Nanobody design against the BFN domain-containing protein from Methanocella

Target, BFN domain-containing protein (Methanocella): MSDYVPVKVRGVYFVSTITGPQAVVFIAADNERMVPIYIGLAEAISIDIALRNETTPRPMTHDLMKSVMDNFNIRIDRIIIDDLDEQVFYARLMLKDTDKEIEIDARPSDCIALAVRMNASIFIDPEIFDKVAVDRKDIEAAGNLEEFFE
Starting binder, a nanobody: QVQLVESVGGLVQPGDSLRLSCAASGPTFSRYNFAWFRQVPGKEREFVSHIWFFGFTEYADSVEGRFTISRDSAKRTVYLQMNTLAPEDTAAYYCAAVDASKSQSVDEEYYDSWGQGTLVTVSS

Structure prediction before any mutation:
């Protein structure tokens, strides 16, 4: 069995592109390199709000999902990002209750939004990490990346 | 600062595939964004594809789904895989580059390095 690499969510950014604003979430195993994952703007806002430990006037979709899981005593056991087709990442959401574990195919954006809210562990295939990781200093120097700020 | 050399293009039939490469020399390949443009004689140069230093790609509507841009840091090379070629794809193709620290819209003045161009002809 390959050893998946544990990662942490480092932040979300706007990316100024030819077709307009896009969003990227960065995850990292160390302080030198980060993996960019392209996500929707709504999902990026959800992740950013959760990272900042902020609340909204009404619960967001991911807040509702957390509430449903909490009320049925369902936990996220782990999230595994282990497939990449061109630029599309695939994730597995591993859910657990007292009796069994269930794997759900899910978007990395939704998995991350839930993981930040529920303090769940995220893992990535090391071959994928090494293939797509970008040096942190190049991210910091880029002129088309903008952090989410109020 | 970055010097760009495109591969030799070619003459192909409709429906064929062709892969262009752009060798980039210079100090900081990892910090550059790259693009492909094309120009039909007598017309304005048009945007084809862009790849950001962090791997995000964008395409003109006319080529989306048929063309794929990619980069290989070890080989310091940018590629354009062109599938399902049609006569309207006939053009001189140009590789372009810009330091990622430059924050502006994609237009010809945004890119500070350009290749010499390579001709791709799709027979009619």
């Amino acid at each position: 069995m390959s050893d998946y690499v544990p990662v942490k969510v480092r932040g979300v950014y706007f990316v100024s592109t030819i077709t307009g604003p896009q969003a990227v979430v960065f995850i990292a195993a160390d302080n030198e390199r980060m993996v960019p994952i392209y996500i929707g703007l709504a999902e990026a806002i959800s992740i950013d709000i959760a990272l900042r430990n902020e609340t909204t006037p009404r619960p967001m979709t991911h807040d509702l999902m957390k509430s449903v899981m909490d009320n049925f005593n369902i936990r996220i056991d782990r999230i595994i990002i282990d497939d990449l087709d061109e630029q599309v990442f695939y994730a597995r959401l591993m859910l657990k209750d007292t009796d069994k574990e269930i794997e759900i195919d899910a978007r990395p954006s939704d998995c991350i939004a839930l993981a930040v809210r529920m303090n769940a562990s995220i893992f990535i295939d090391p071959e994928i990490f090494d293939k797509v990781a970008v040096d942190r200093k190049d991210i910091e120097a880029a002129g088309n990346l903008e952090e989410f700020f109020e | 600062q970055v010097q760009l050399v495109e591969s030799v293009g070619g003459l192909v039939q409709p429906g064929d595939s062709l892969r262009l490469s752009c060798a980039a020399s210079g100090p900081t390949f990892s910090r550059y964004n790259f693009a492909w443009f094309r120009q039909v004689p007598g017309k304005e140069r048009e945007f084809v594809s862009h790849i950001w230093f962090f791997g995000f790609t964008e395409y003109a509507d006319s080529v989306e789904g048929r063309f794929t841009i990619s980069r290989d840091s070890a080989k310091r090379t940018v590629y354009l895989q062109m599938n399902t070629l049609a006569p309207e794809d006939t053009a001189a193709y140009y590789c372009a580059a810009v330091d990622a620290s430059k924050s502006q819209s994609v237009d010809e003045e945004y890119y500070d390095s350009w290749g010499q161009g390579t001709l791709v002809t799709v027979s009619s």

All the structures and outcomes on this page are computed; none has been measured. Residues are numbered sequentially along each chain, not by an antibody scheme.

Step 1. The first mutations are A100M/S103H, both in CDR3, and with them the design is a poorer predicted binder than the start. In the start, binder A100 pairs backbone to backbone with target G143, and binder S103 rests against the same glycine. The model finds no reliable placement for the variant, so there are no new contacts to read. Both new side chains are much larger than the old ones, and may crowd a spot that suits small residues. The start remains the running best.

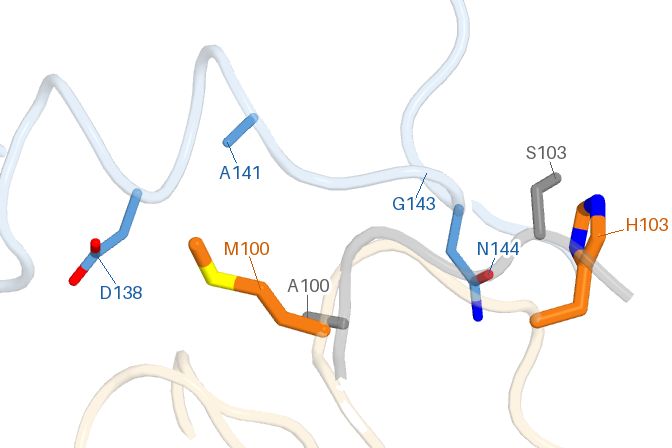
Close-up of A100M/S103H, with the old side chains in gray, the new ones in orange and target residues D138, A141, G143 and N144 in blue. Throughout, dashed lines are the polar contacts of just the one model drawn; the text counts only contacts that most of the models share.

Step 2. F53Y/F56Q changes two CDR2 phenylalanines, and computed binding goes down against the running best. Binder F53 sits among target V134, D138, I139 and A142. Binder F56 covers T17, Q22 and Y38, and its backbone hydrogen-bonds to Y38. The variant has no trustworthy pose. Both mutations add polarity where the phenylalanines met a partly greasy surface, which is a likely cost, though the two cannot be separated. The start is kept.

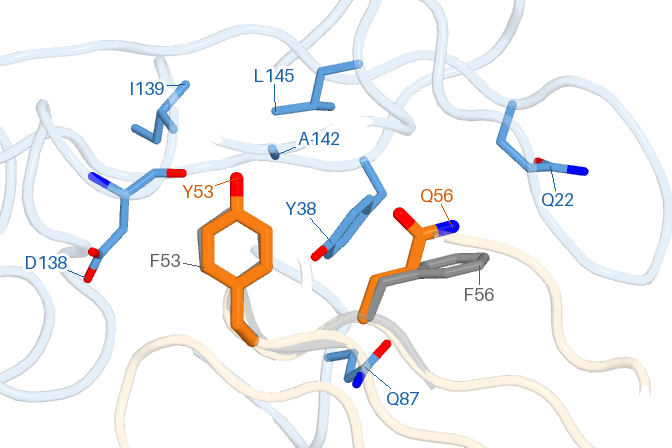
Close-up of F53Y/F56Q, the variant laid onto the earlier design's pose, with target residues Q22, Y38, Q87, D138, I139, A142 and L145.

Step 3. F53T/F56M/T57K goes into CDR2 of the same starting design, and the result is less likely to bind, by the model. F53 and F56 have the contacts described in step 2, while binder T57 hydrogen-bonds to target Q87 through its backbone and again through its side chain. None of this can be traced in the variant, whose pose is unresolved. Threonine is much smaller than phenylalanine and probably fills less of the space by V134 and A142, but the three mutations came together. The start still stands.

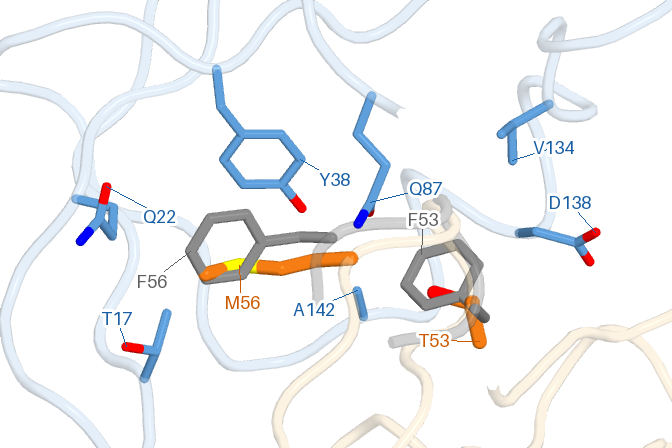
Close-up of F53T/F56M, with target residues T17, Q22, Y38, Q87, V134, D138 and A142.

Step 4. F56H/S103N pairs a CDR2 mutation with a CDR3 one, and the modelled interaction gets stronger. H56 keeps only Q22 of the old F56 contacts, and N103 has no lasting contact with the target. The whole binder shifts, however. Binder S30 now touches target V134 and its side chain hydrogen-bonds to the backbone of D135, while I51 reaches Q87. In exchange, F47 and H50 let go of I18, and W52 lets go of N144. The gain probably comes from the new placement rather than from either new side chain directly. This design becomes the running best.

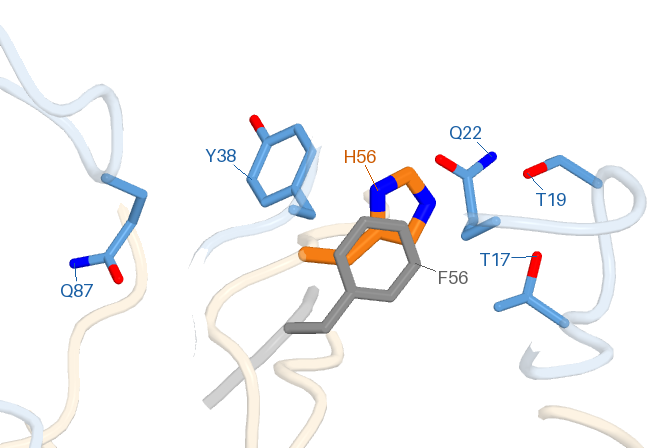
Close-up of F56H, with target residues T17, T19, Q22, Y38 and Q87.

Step 5. R31D/F53R/T57S, spanning CDR1 and CDR2, is expected to hurt badly. In the running best, binder R31 lies against target D138, F53 against I139, and T57 only grazes Q87. The variant's pose is too uncertain to show what replaces them. An aspartate at 31 would put a negative charge near the negative D138, a plausible source of repulsion, but F53R also swaps a greasy ring for a charge. The step 4 design is retained.

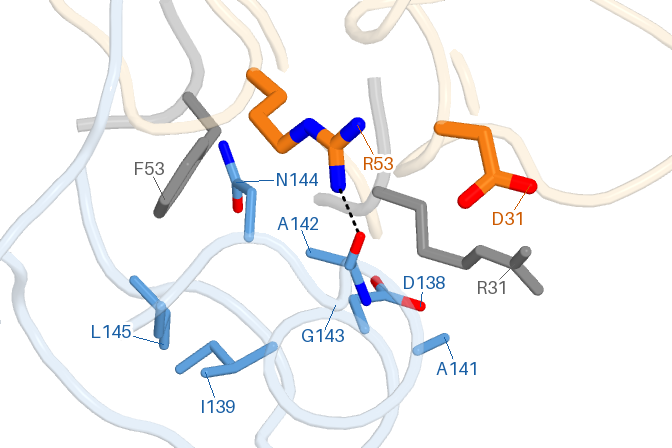
Close-up of R31D/F53R, with target residues D138, I139, A141, A142, G143, N144 and L145.

Step 6. F54M/H56S/T57Q, all in CDR2, leaves computed binding about level with the running best. M54 still fills the area around target V15, V24 and P36, adds F26, and hydrogen-bonds to Y38 through its backbone. S56 hydrogen-bonds to Q22 and touches Y38, and Q57 lies along Q87. On the other side, binder S30 loses V134 and the D135 backbone, and S73 loses its hydrogen bond to the backbone of A133. These gains and losses may roughly cancel. With no improvement, the step 4 design is carried forward.

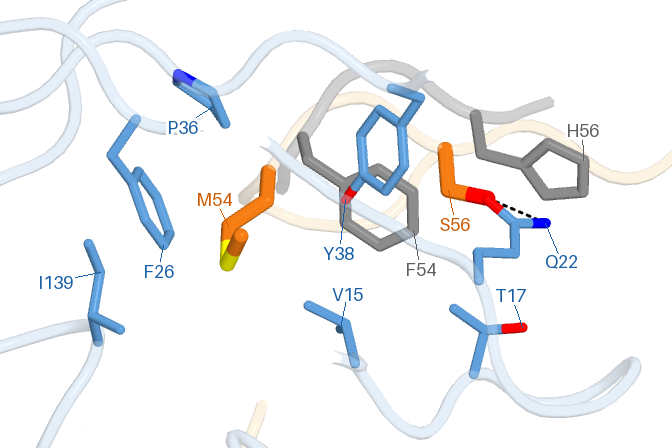
Close-up of F54M/H56S, with target residues V15, T17, Q22, F26, P36, Y38 and I139.

Step 7. S30Q/G55Y alters one residue in CDR1 and one in CDR2, and predicted binding drops sharply. Binder S30 touches target V134 and hydrogen-bonds to D138 and to the backbone of D135; G55 only skims Y38 and Q87. The model no longer places the variant with any confidence. Both replacements are bulkier, tyrosine for glycine especially so, and there may be no room for them. The running best is unchanged.

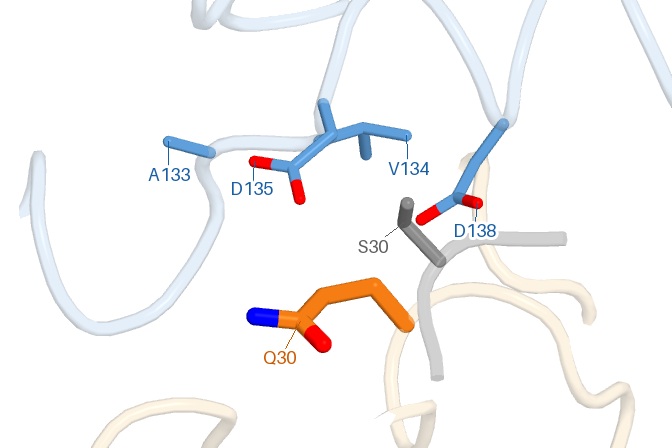
Close-up of S30Q, with target residues A133, V134, D135 and D138.

Step 8. R31G/W52Y trims a CDR1 arginine and a CDR2 tryptophan, and the design becomes a far better predicted binder. G31 gives up most of the contact R31 had with target D138, but nearby binder T28 now hydrogen-bonds to that aspartate. Y52 leaves V15, stays on T17, and its side chain hydrogen-bonds to the backbone of I18. F53 picks up V15 and H56 picks up Y38, while I51 loses Q87. Tyrosine's hydroxyl, which tryptophan lacks, may account for part of the gain; the share due to R31G is unknown. This is the new running best.

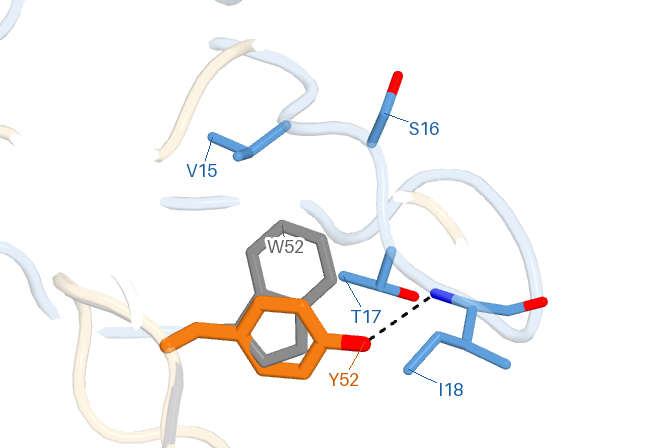
Close-up of W52Y, with target residues V15, S16, T17 and I18.

Step 9. T28H/E58L makes little difference to computed binding. H28 keeps the hydrogen bond to target D138 and also lies against it, and L58 covers I18 just as E58 did. Binder I51, H56 and T68 gain contacts with Q87, Q22 and E86. The extra contacts bring no predicted advantage, and the contacts don't say why. The step 8 design stays in place.

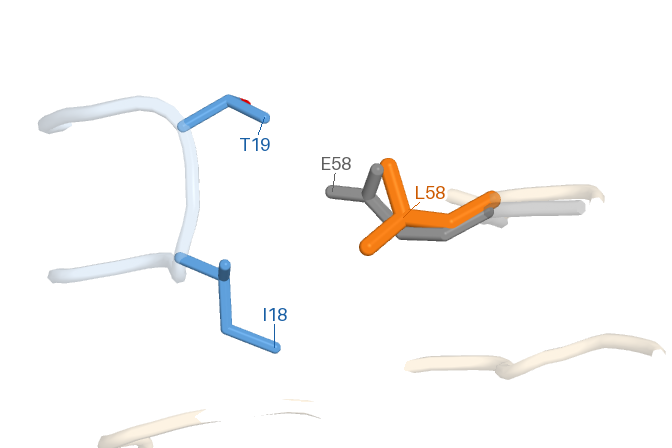
Close-up of E58L, with target residues I18 and T19.

Step 10. S30D/F53S, in CDR1 and CDR2, makes the design much less likely to bind, by the model. Binder S30 touches target V134 and hydrogen-bonds to the backbone of D135, while F53 is buried against V15, F26 and I139. No dependable pose survives the change. Serine is too small and polar to replace phenylalanine on that greasy patch, and D30 would sit close to acidic D135, so either mutation could be to blame. The step 8 design is kept again.

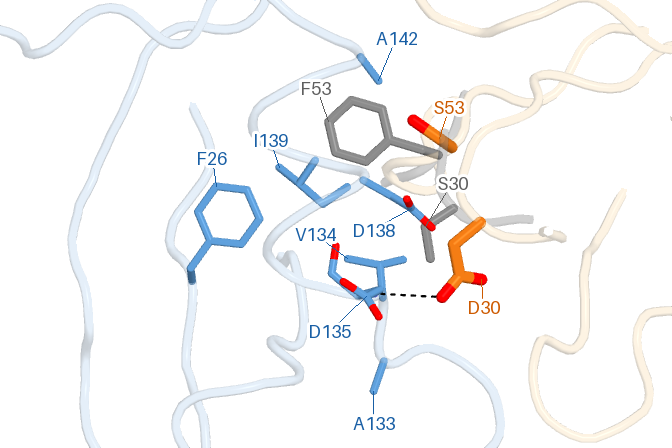
Close-up of S30D/F53S, with target residues F26, A133, V134, D135, D138, I139 and A142.

Step 11. S30G/F53M/F54Y touches CDR1 and CDR2, and the three together are expected to help. G30 gives up the S30 contacts and only grazes target V134 and D138. M53 moves from V15, F26 and I139 to D138 and A142. Y54 stays on V15 and P36, takes over F26 and I139, reaches L145, and both touches and hydrogen-bonds to N144. Binder I51 and T57 now meet Q87, and H56 meets Q22. Tyrosine keeps an aromatic ring while adding a polar group, which may suit this mixed surface. The new design is the running best.

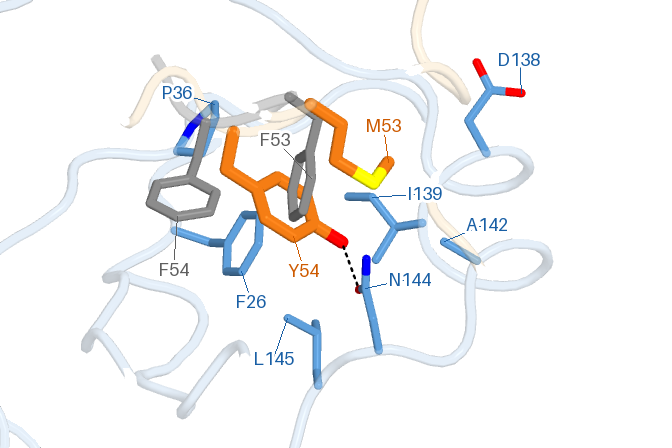
Close-up of F53M/F54Y, with target residues F26, P36, D138, I139, A142, N144 and L145.

Step 12. G31R/Y52W/M53F puts the starting residues back at three positions, and the modelled interaction becomes much weaker. In the running best, binder G31 barely meets target D138, Y52 covers T17 and I18 and hydrogen-bonds to the I18 backbone, and M53 lies on D138 and A142. The variant has no clear pose. Tryptophan cannot supply tyrosine's hydroxyl, which may be part of the loss, but the three reversions are not separated. The step 11 design holds.

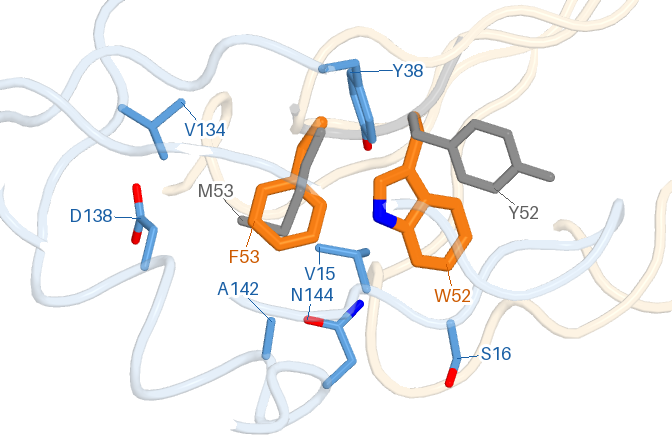
Close-up of Y52W/M53F, with target residues V15, S16, Y38, V134, D138, A142 and N144.

Step 13. T28H/A100Q, in CDR1 and CDR3, is a far poorer predicted binder. H28 retains the hydrogen bond to target D138, and Q100 grazes S16 as well as the A142 and N144 that A100 already brushed. Binder Y54 gains V134, but S101 loses A142. The visible changes are too small to explain so large a drop. T28H cost little beside E58L in step 9, which casts some suspicion on A100Q without proving it. The running best stays put.

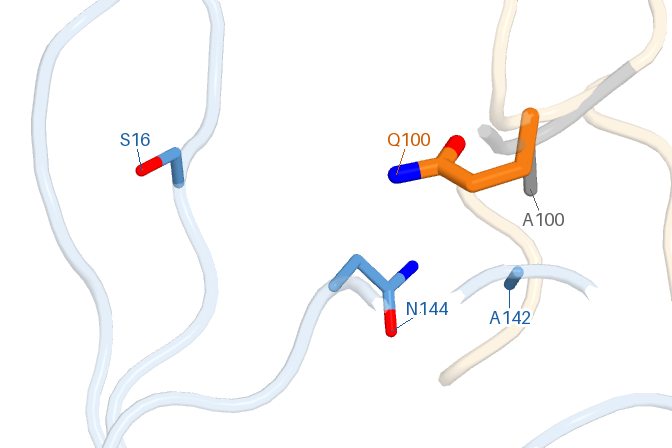
Close-up of A100Q, with target residues S16, A142 and N144.

Step 14. G31M/E58D/S105E adds one mutation in each CDR, and computed binding falls. M31 actually gains contact, lying on target D138 and A141. D58 still skims I18 and T19 but no longer T17, and E105 grazes I18 as S105 did. Aspartate is shorter than glutamate, which fits the lost touch at T17, yet that seems a minor matter, and the contacts leave the result largely unexplained. The step 11 design remains the one to beat.

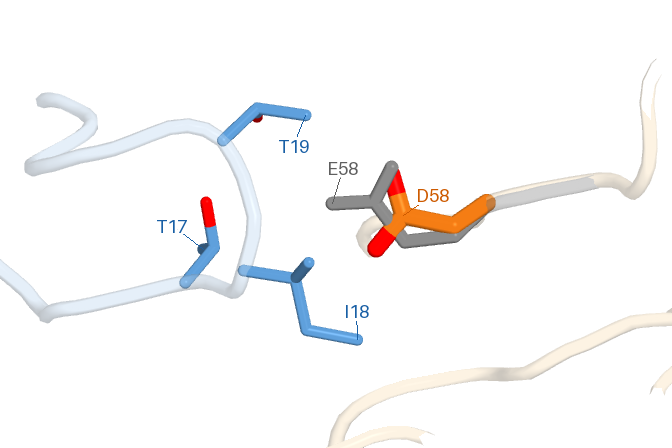
Close-up of E58D, with target residues T17, I18 and T19.

Step 15. T28Y/Y52M, in CDR1 and CDR2, is expected to hurt a great deal. Y28 lies against target D138 but loses the hydrogen bond T28 made there. M52 keeps T17 but loses both its contact with I18 and the hydrogen bond to that residue's backbone. Binder Y54 gains V134, evidently not enough to compensate. Methionine has no group that could replace tyrosine's hydrogen bond, a likely part of the loss. The running best is not replaced.

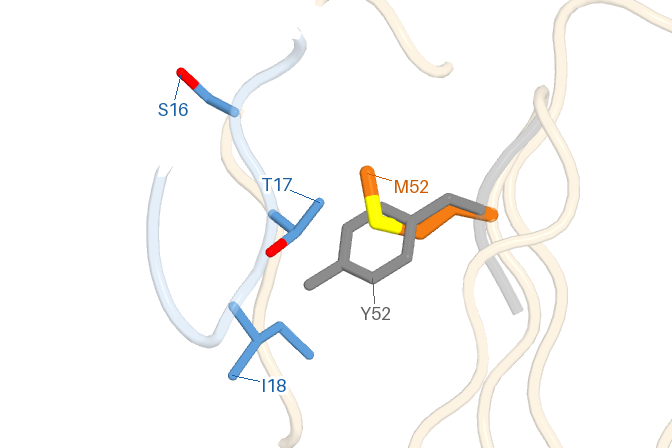
Close-up of Y52M, with target residues S16, T17 and I18.

The overall best is therefore the step 11 design, predicted to bind far better than the start. It carries S30G/R31G/W52Y/F53M/F54Y/F56H/S103N.

Final binder: QVQLVESVGGLVQPGDSLRLSCAASGPTFGGYNFAWFRQVPGKEREFVSHIYMYGHTEYADSVEGRFTISRDSAKRTVYLQMNTLAPEDTAAYYCAAVDASKNQSVDEEYYDSWGQGTLVTVSS

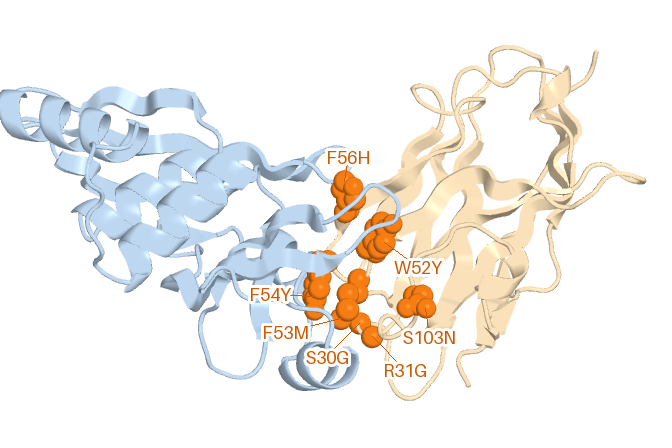
The whole final complex, with the target in pale blue, the binder in pale orange and the side chains that differ from the start as orange spheres.

What this target wants from a binder

The predictions favor a CDR2 that carries most of the interface. Position 52 does best as tyrosine, on target T17 and I18 with a hydrogen bond to the I18 backbone; tryptophan and methionine both appear in designs that fall far behind. Position 54 needs a large, mostly greasy side chain for the patch around V15, F26, P36 and I139. Tyrosine is in the best design, and methionine was tolerated in an earlier one. Position 53 favors a greasy residue beside D138 and A142: tyrosine, threonine, arginine and serine all came with losses, though never alone. Returning from methionine to phenylalanine also came with a loss, again in company.

Next to Q22, histidine at 56 is part of the best design, and serine was about as good. At 57, threonine beside Q87 is the safe choice; glutamine was neutral, while lysine and serine came with losses.

In CDR1, a small residue is favored at 30 and glycine at 31, near the acidic D135 and D138. Aspartate failed to help at either position, and bulkier side chains there also came with losses. Threonine at 28 is worth keeping for its hydrogen bond to D138. In CDR3, A100 is best left small, since methionine and glutamine both came with poorer predictions. The framework contacts of D72, S73 and A74 with D130, K131 and A133 were never varied, so they are best left alone.

Most mutations came in groups, so these preferences are leads rather than rules. Added contact alone is a poor guide: M31 gained some in a design that ranked lower, and G30 lost some in one that ranked higher.